# A nanobody against a bacterial J domain protein

The target is a J domain-containing protein from the bacterial candidate phyla, and the sequence shown may be just one domain of it.

Target: MDHFEVFGLPRRLGIDAAELQRAFYELSRRSHPDFHQAAPPERQAEILEASARLNAAYRVLRDPIARVEYLVRLEEGRDTKEGATVKPKAPPELL

Starting nanobody: QVQLVESGGGLVQPGRSLRLSCAASGYTLSSNAVAWYRQAPGKQRELVASITLSGSTNYADSVKGRFTISRDNGKNTVYLQMNSLKPEDTAVYYCNVQLWDYWGQGTQVTVSS

Predicted complex (target, then binder):
Amino acid sequence: MDHFEVFGLPRRLGIDAAELQRAFYELSRRSHPDFHQAAPPERQAEILEASARLNAAYRVLRDPIARVEYLVRLEEGRDTKEGATVKPKAPPELL
Amino acid sequence: QVQLVESGGGLVQPGRSLRLSCAASGYTLSSNAVAWYRQAPGKQRELVASITLSGSTNYADSVKGRFTISRDNGKNTVYLQMNSLKPEDTAVYYCNVQLWDYWGQGTQVTVSS
């Protein structure tokens, strides 16, 4: 799952920053570990993983420079995953 | 326990329509981004359409203008309306809750004369 998929956003530079921010705040409230301390341990572990995934995705996507660098890495990851030389290409494939 | 169940697949002729459904139990679909993926035989799974928490929709270039993702919060269900189907749309279609990475079992769509 890449950072764009976390928000359901298109894998491109031109994303709606206001939509991203609103989604981050809404999802943060629903996945924040402090609001789930009474949950079973397995559920708490899921919440921690989801929260970490959300925060990492927002940190990258909110910054246009980090977003560009991330898109390049996604394209290089596809080349590396297929055994090709690392270079930009189409969005990553999913299994 | 969270379960996602896809339905509405089948065998149809080119140019026809199908409507896929993703029903959830144990999870409220409106609380996250939801996406449809597809995987054709011998190919990797690809993103088809997504709907954000706020209701914005996004599509793969190959399906823009033909497919529509929508959400019915009253039925806790996300849909994929597939119009003008082509043989290259033949695949198993999966729904996914993005942040939590929940997946359904998939539903087969076959477009053939």

The site combines a helical surface, including the target's Leu27, Arg30, Ile47 and Ala50, with a stretch near its N terminus, from Met1 to Pro10. All three of the nanobody's binding loops, CDR1 to CDR3, reach it. Residues are numbered sequentially along each chain, not by an antibody scheme.

Every structure and outcome here is computed, and none is measured. Each round mutates the best design so far and is compared with it.

## The CDR1 and CDR2 loops

Round 1 changes alanine 33 to tyrosine in CDR1, and predicted binding is essentially unchanged. The alanine rests against the target's Phe7, whereas the tyrosine reaches Ala23, Glu26 and Leu27 and hydrogen-bonds to Glu26. The nanobody shifts, gaining framework contacts but losing hydrogen bonds to the target's Glu5 and Glu19. Gains and losses appear to cancel, and the alanine stays.

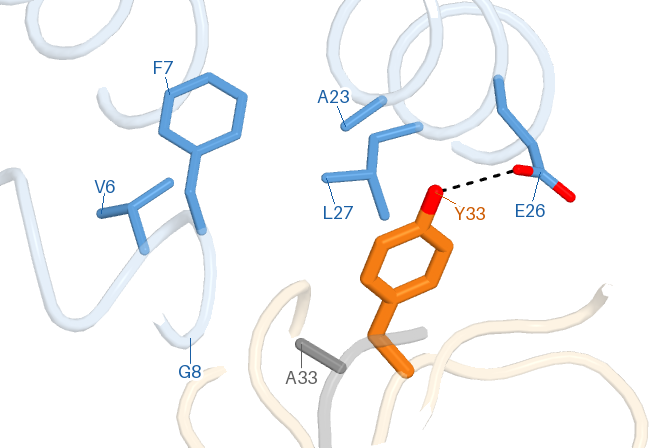
Alanine 33 to tyrosine near the target's Phe7, Glu26 and Leu27, with the old side chain gray, the new one orange and target residues blue. Only one of the repeated predictions is pictured each time, with dashes for its possible hydrogen bonds; the discussion ignores those that don't recur across predictions.

In round 2, asparagine 58 to glutamate in CDR2 is predicted to be harmful. The asparagine hydrogen-bonds to the backbone of the target's Gly8 and lies against Pro10. The variant cannot be placed with confidence, perhaps because glutamate cannot donate a hydrogen bond as an amide can. It is set aside.

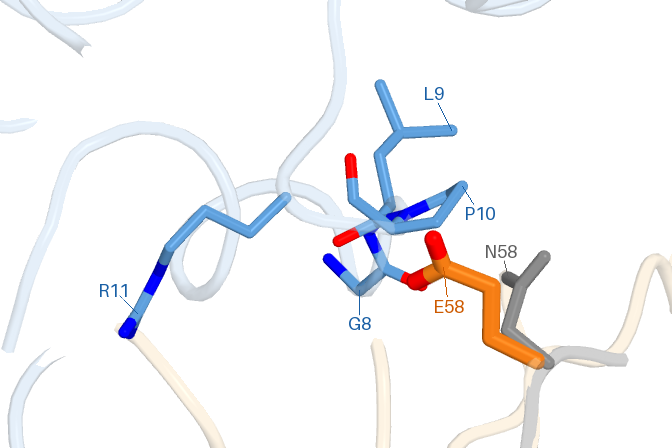
Asparagine 58 to glutamate, laid onto the earlier pose, beside the target's Gly8 and Pro10.

## The CDR3 loop

Round 3 takes glutamine 98 to glutamate, which sharply reduces predicted binding. The glutamine nestles against the target's Met1, Glu5 and Val6 and hydrogen-bonds to the Glu5 backbone. No reliable pose emerges for the variant. Glutamate has nearly the same shape, but it lacks a donor and would bring negative charge close to Glu5, a likely reason for the loss.

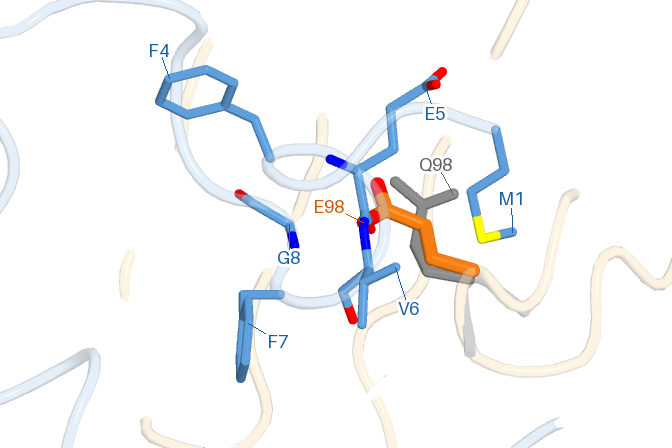
Glutamine 98 to glutamate, overlaid on the earlier pose, with the target's Met1, Glu5 and Val6.

Round 4 combines serine 31 to asparagine in CDR1 with glutamine 98 to glutamate, and the pair is expected to reduce affinity. The binder's Ser31 originally touches the target's Arg30 and forms a backbone hydrogen bond with it. Again the pose is uncertain, so the asparagine's own role is hard to read. The starting design remains the best so far.

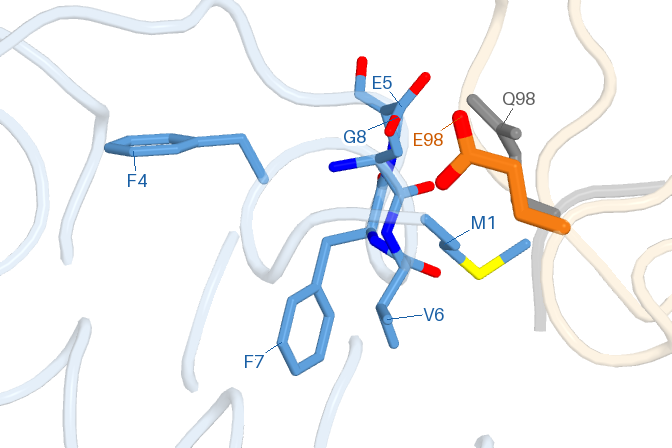
Glutamine 98 to glutamate in the double mutant, laid onto the earlier pose near the target's Met1, Glu5 and Val6.

With asparagine 96 to serine, round 5 greatly improves predicted binding. Both side chains only graze the target's Met1. Elsewhere, the binder's Tyr37 settles against the target's Glu5, while its Asp101 eases away from Met1. These small changes do not explain the gain, although a smaller residue might help CDR3 seat itself. Ser96 is carried forward.

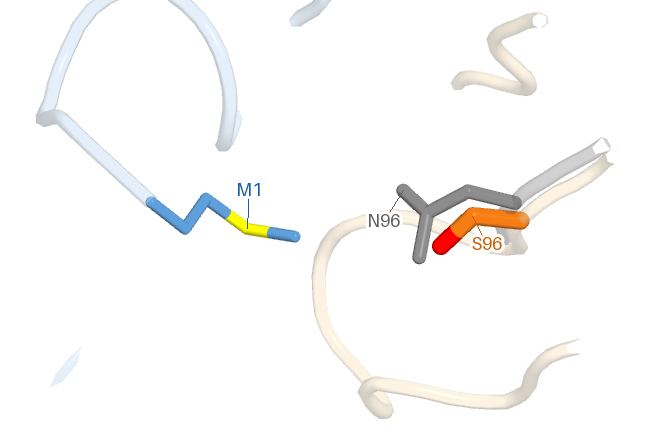
Asparagine 96 to serine beside the target's Met1.

Round 6 changes tryptophan 100 to tyrosine and is expected to enhance affinity. The tryptophan spreads across the target's Ser31, Arg43, Ile47 and Ala50. Tyrosine keeps Ile47 and Ala50 and meets Glu46, while the binder's Gln98 loses its hydrogen bond and its contact with the target's Val6. The smaller ring may fit this partly polar, partly hydrophobic patch better. Tyr100 is kept.

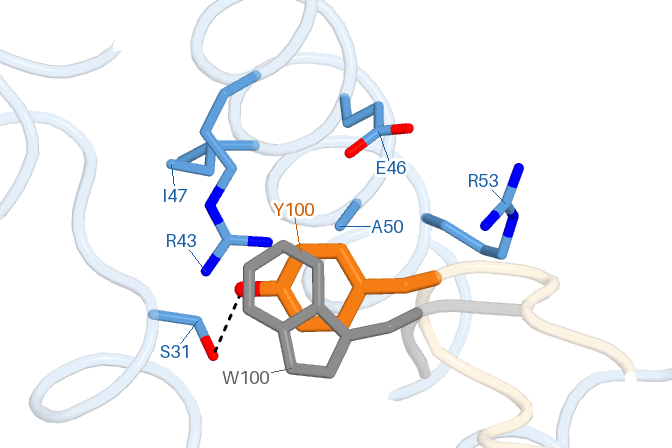
Tryptophan 100 to tyrosine among the target's Ser31, Arg43, Glu46, Ile47 and Ala50.

## Around CDR1 and the end of CDR3

In round 7, serine 31 to isoleucine is predicted to be very harmful. Both residues lie against the target's Arg30, so the contacts offer no explanation. A branched, hydrophobic side chain may suit this polar spot poorly or strain CDR1. The serine stays.

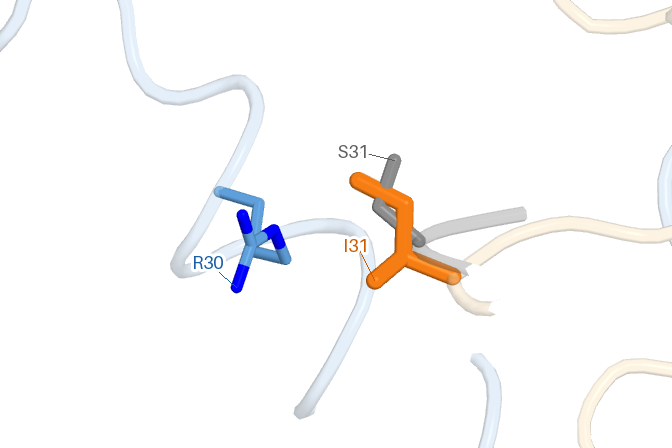
Serine 31 to isoleucine next to the target's Arg30.

Round 8, tyrosine 102 to arginine in CDR3, leaves predicted binding about where it was. The tyrosine hydrogen-bonds to the target's Arg43 and Glu46 and leans on Glu46. Arginine replaces this with a salt bridge to Glu46, and the binder's Ser31 and Gln98 regain hydrogen bonds. The trade seems even, perhaps because water weakens a surface salt bridge. Tyr102 remains.

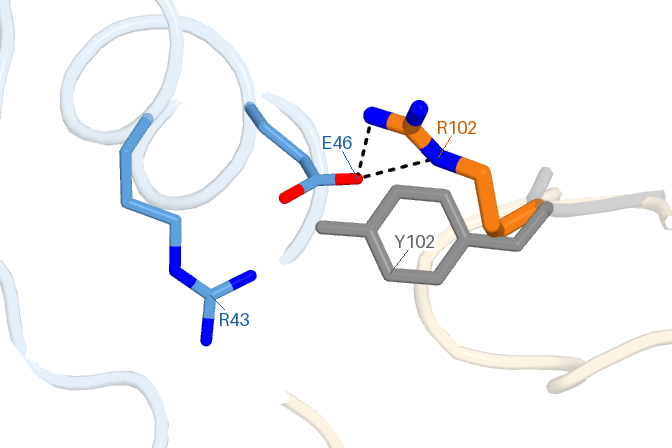
Tyrosine 102 to arginine with the target's Arg43 and Glu46.

Round 9 pairs serine 30 to tryptophan with aspartate 101 to glycine, and the variant scores far below the best design so far in predicted binding. Before and after, position 30 only brushes the target's Arg30, and position 101 its Met1 and Arg53. Farther off, framework contacts form, but the binder's Ala33, Tyr37 and Thr52 lose interactions with the target's Phe7, Glu5 and Gly8, respectively. Added bulk in CDR1 or added flexibility in CDR3 could be responsible, and neither mutation is kept.

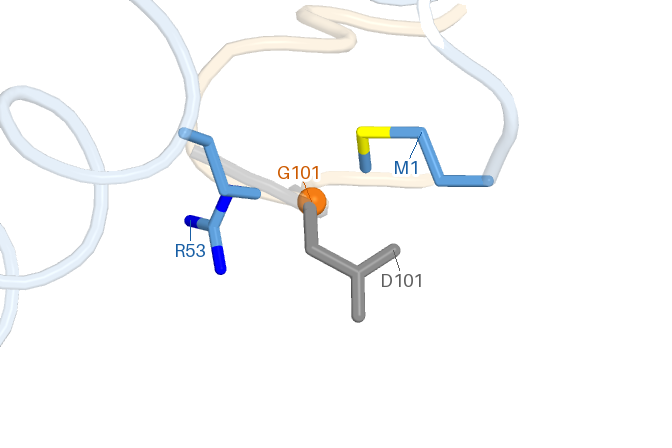
Aspartate 101 to glycine near the target's Met1 and Arg53.

In round 10, asparagine 32 to aspartate and valine 34 to asparagine, both in CDR1, together improve predicted binding. Asn32 rests on the target's Leu27, whereas Asp32 only skims Leu27 and Val6. Position 34 makes no lasting target contact in either form. The binder's Gln98 recovers its hydrogen bond to the target's Glu5 backbone and its contact with Val6, suggesting an indirect effect on loop shape. Both mutations are carried forward, and the credit cannot be divided.

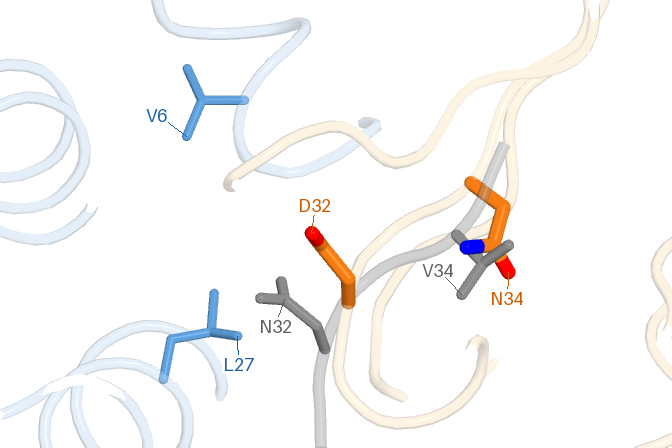
Asparagine 32 to aspartate and valine 34 to asparagine, with the target's Val6 and Leu27.

## Contacts with the target's Gly8 loop and helical face

Round 11 changes serine 50 to asparagine in CDR2 and is expected to reduce affinity substantially. The serine sits against the target's Gly8 and hydrogen-bonds to its backbone. Asparagine still touches Gly8 but loses the bond, probably because its longer side chain misplaces the polar group. A new contact between the binder's Asp101 and the target's Met1 does not compensate, so Ser50 stays.

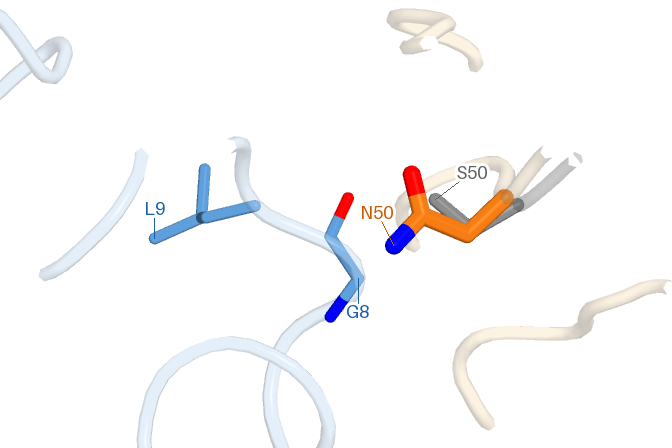
Serine 50 to asparagine beside the target's Gly8 and Leu9.

Round 12 brings together aspartate 32 to serine and tyrosine 100 to phenylalanine, and predicted binding falls steeply. In the best design so far, Tyr100 now hydrogen-bonds to the target's Ser31. Phenylalanine keeps the packing against Ile47 and Ala50 and adds Glu46, but has no hydroxyl for that bond. The binder's Ser32 makes only faint contact with the target's Leu27. Either mutation may contribute, and both are dropped.

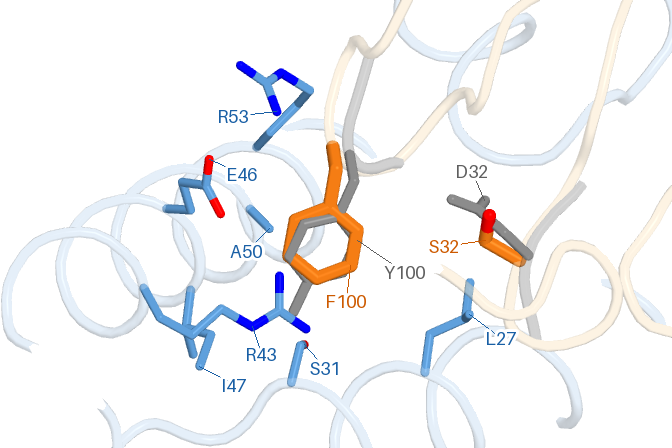
Tyrosine 100 to phenylalanine and aspartate 32 to serine, with the target's Leu27, Ser31, Ile47 and Ala50.

In round 13, tyrosine 100 to tryptophan is predicted to be harmful. The larger ring covers the target's Ser31, Arg43, Ile47 and Ala50 but gives up the hydrogen bond to Ser31. Tyrosine was also preferred in round 6, before that bond appeared, so ring shape probably matters too. Tyr100 stays.

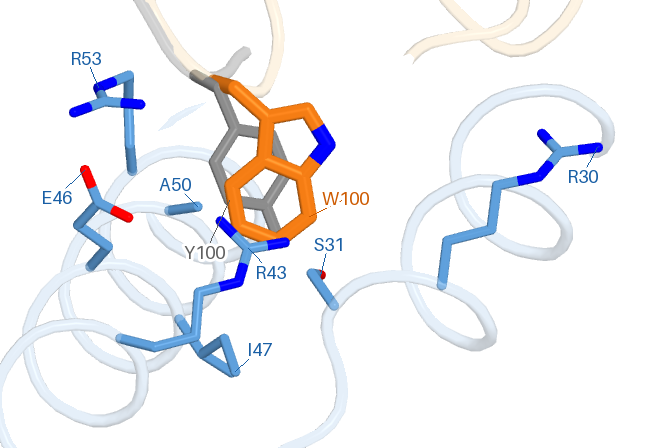
Tyrosine 100 to tryptophan among the target's Ser31, Arg43, Ile47 and Ala50.

Round 14 couples aspartate 32 to serine with aspartate 101 to asparagine, and predicted binding is reduced. Both positions stay at the margins, 32 near the target's Leu27 and 101 near its Met1 and Arg53. Yet the binder's Tyr100 loses its hydrogen bond to the target's Ser31. One or both aspartates may help position the loops, and both are retained.

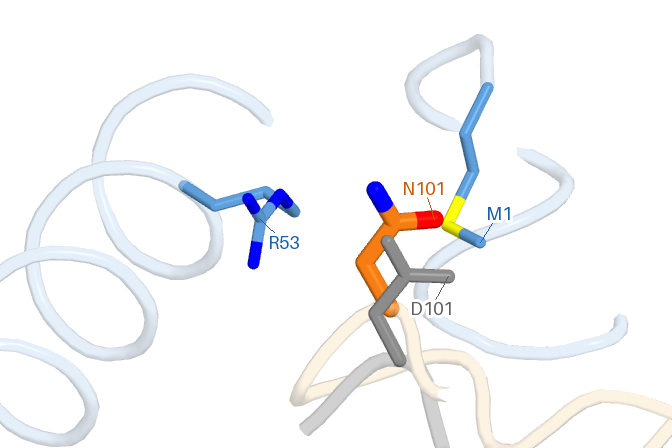
Aspartate 101 to asparagine near the target's Met1 and Arg53.

For round 15, leucine 99 to glutamate in CDR3 is expected to weaken binding severely. The leucine tucks against the target's Leu27, Ala50 and Leu54, with a backbone hydrogen bond to Arg53. The variant has no trustworthy pose, plausibly because burying a charge among these hydrophobic residues is costly. Leu99 is retained.

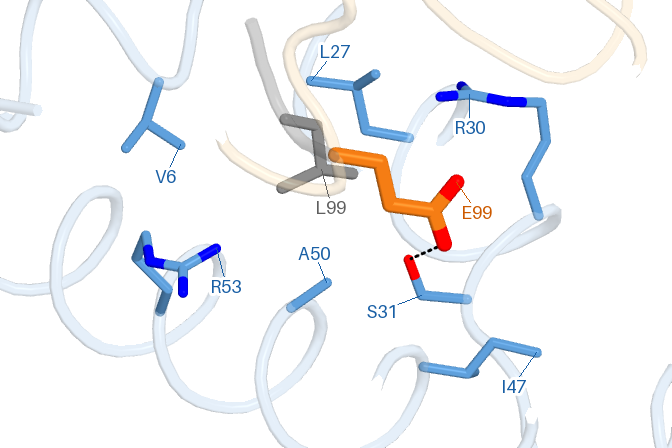
Leucine 99 to glutamate, overlaid on the earlier pose, with the target's Leu27, Ala50 and Arg53.

Round 16 tries serine 31 to isoleucine on the updated design, and predicted binding is again much reduced. Isoleucine still touches the target's Arg30, but the backbone hydrogen bond to it disappears, as does the bond from the binder's Tyr100 to the target's Ser31. Round 7 fared similarly without those losses, which points to a poor fit of isoleucine itself. The serine stays.

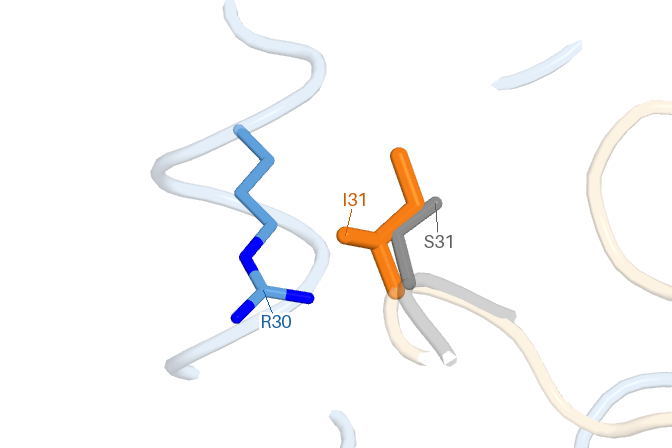
Serine 31 to isoleucine against the target's Arg30.

## The whole interface

The best design overall comes from round 10. It carries asparagine 32 to aspartate, valine 34 to asparagine, asparagine 96 to serine and tryptophan 100 to tyrosine. Its predicted binding is far better than the starting design's, and its interface is modelled with confidence.

Final nanobody: QVQLVESGGGLVQPGRSLRLSCAASGYTLSSDANAWYRQAPGKQRELVASITLSGSTNYADSVKGRFTISRDNGKNTVYLQMNSLKPEDTAVYYCSVQLYDYWGQGTQVTVSS

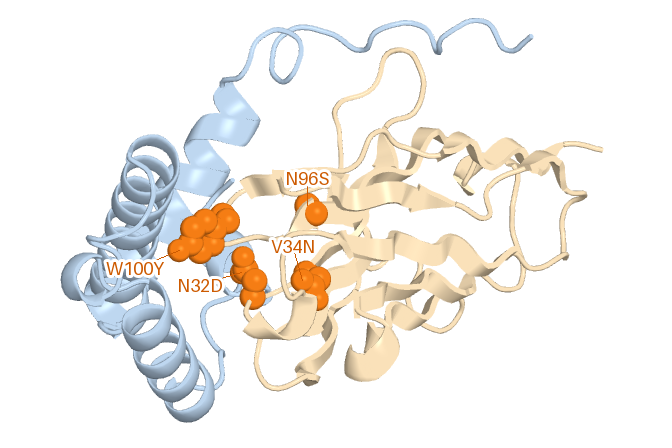
The final complex, with the target pale blue, the binder pale orange and side chains that differ from the start as orange spheres.

## What this target wants

On the helical face, the predictions favor a hydrophobic leucine at binder position 99, against the target's Leu27, Ala50 and Leu54. Beside it they favor tyrosine at 100, with its ring on the target's Ile47 and Ala50 and its hydroxyl available to Ser31. Binder position 31 does best as a small serine next to the target's Arg30, while 102 accepts tyrosine or arginine facing Glu46.

Near the target's N terminus, they favor neutral polar residues that reach its backbone: the binder's Ser50 and Asn58 for Gly8, and Gln98 for Glu5. The binder's Tyr37 also hydrogen-bonds to the target's Glu5, and its Thr52, Ser54 and Ser56 to Glu19, though these positions go untested. Residues with little direct contact matter too, with Ser96 and the Asp32 and Asn34 pair both favored.

The predictions argue against glutamate at binder positions 58, 98 and 99, isoleucine at 31, asparagine at 50 and tryptophan at 100. Here, well-placed polar groups and a snug fit appear to count for more than added bulk.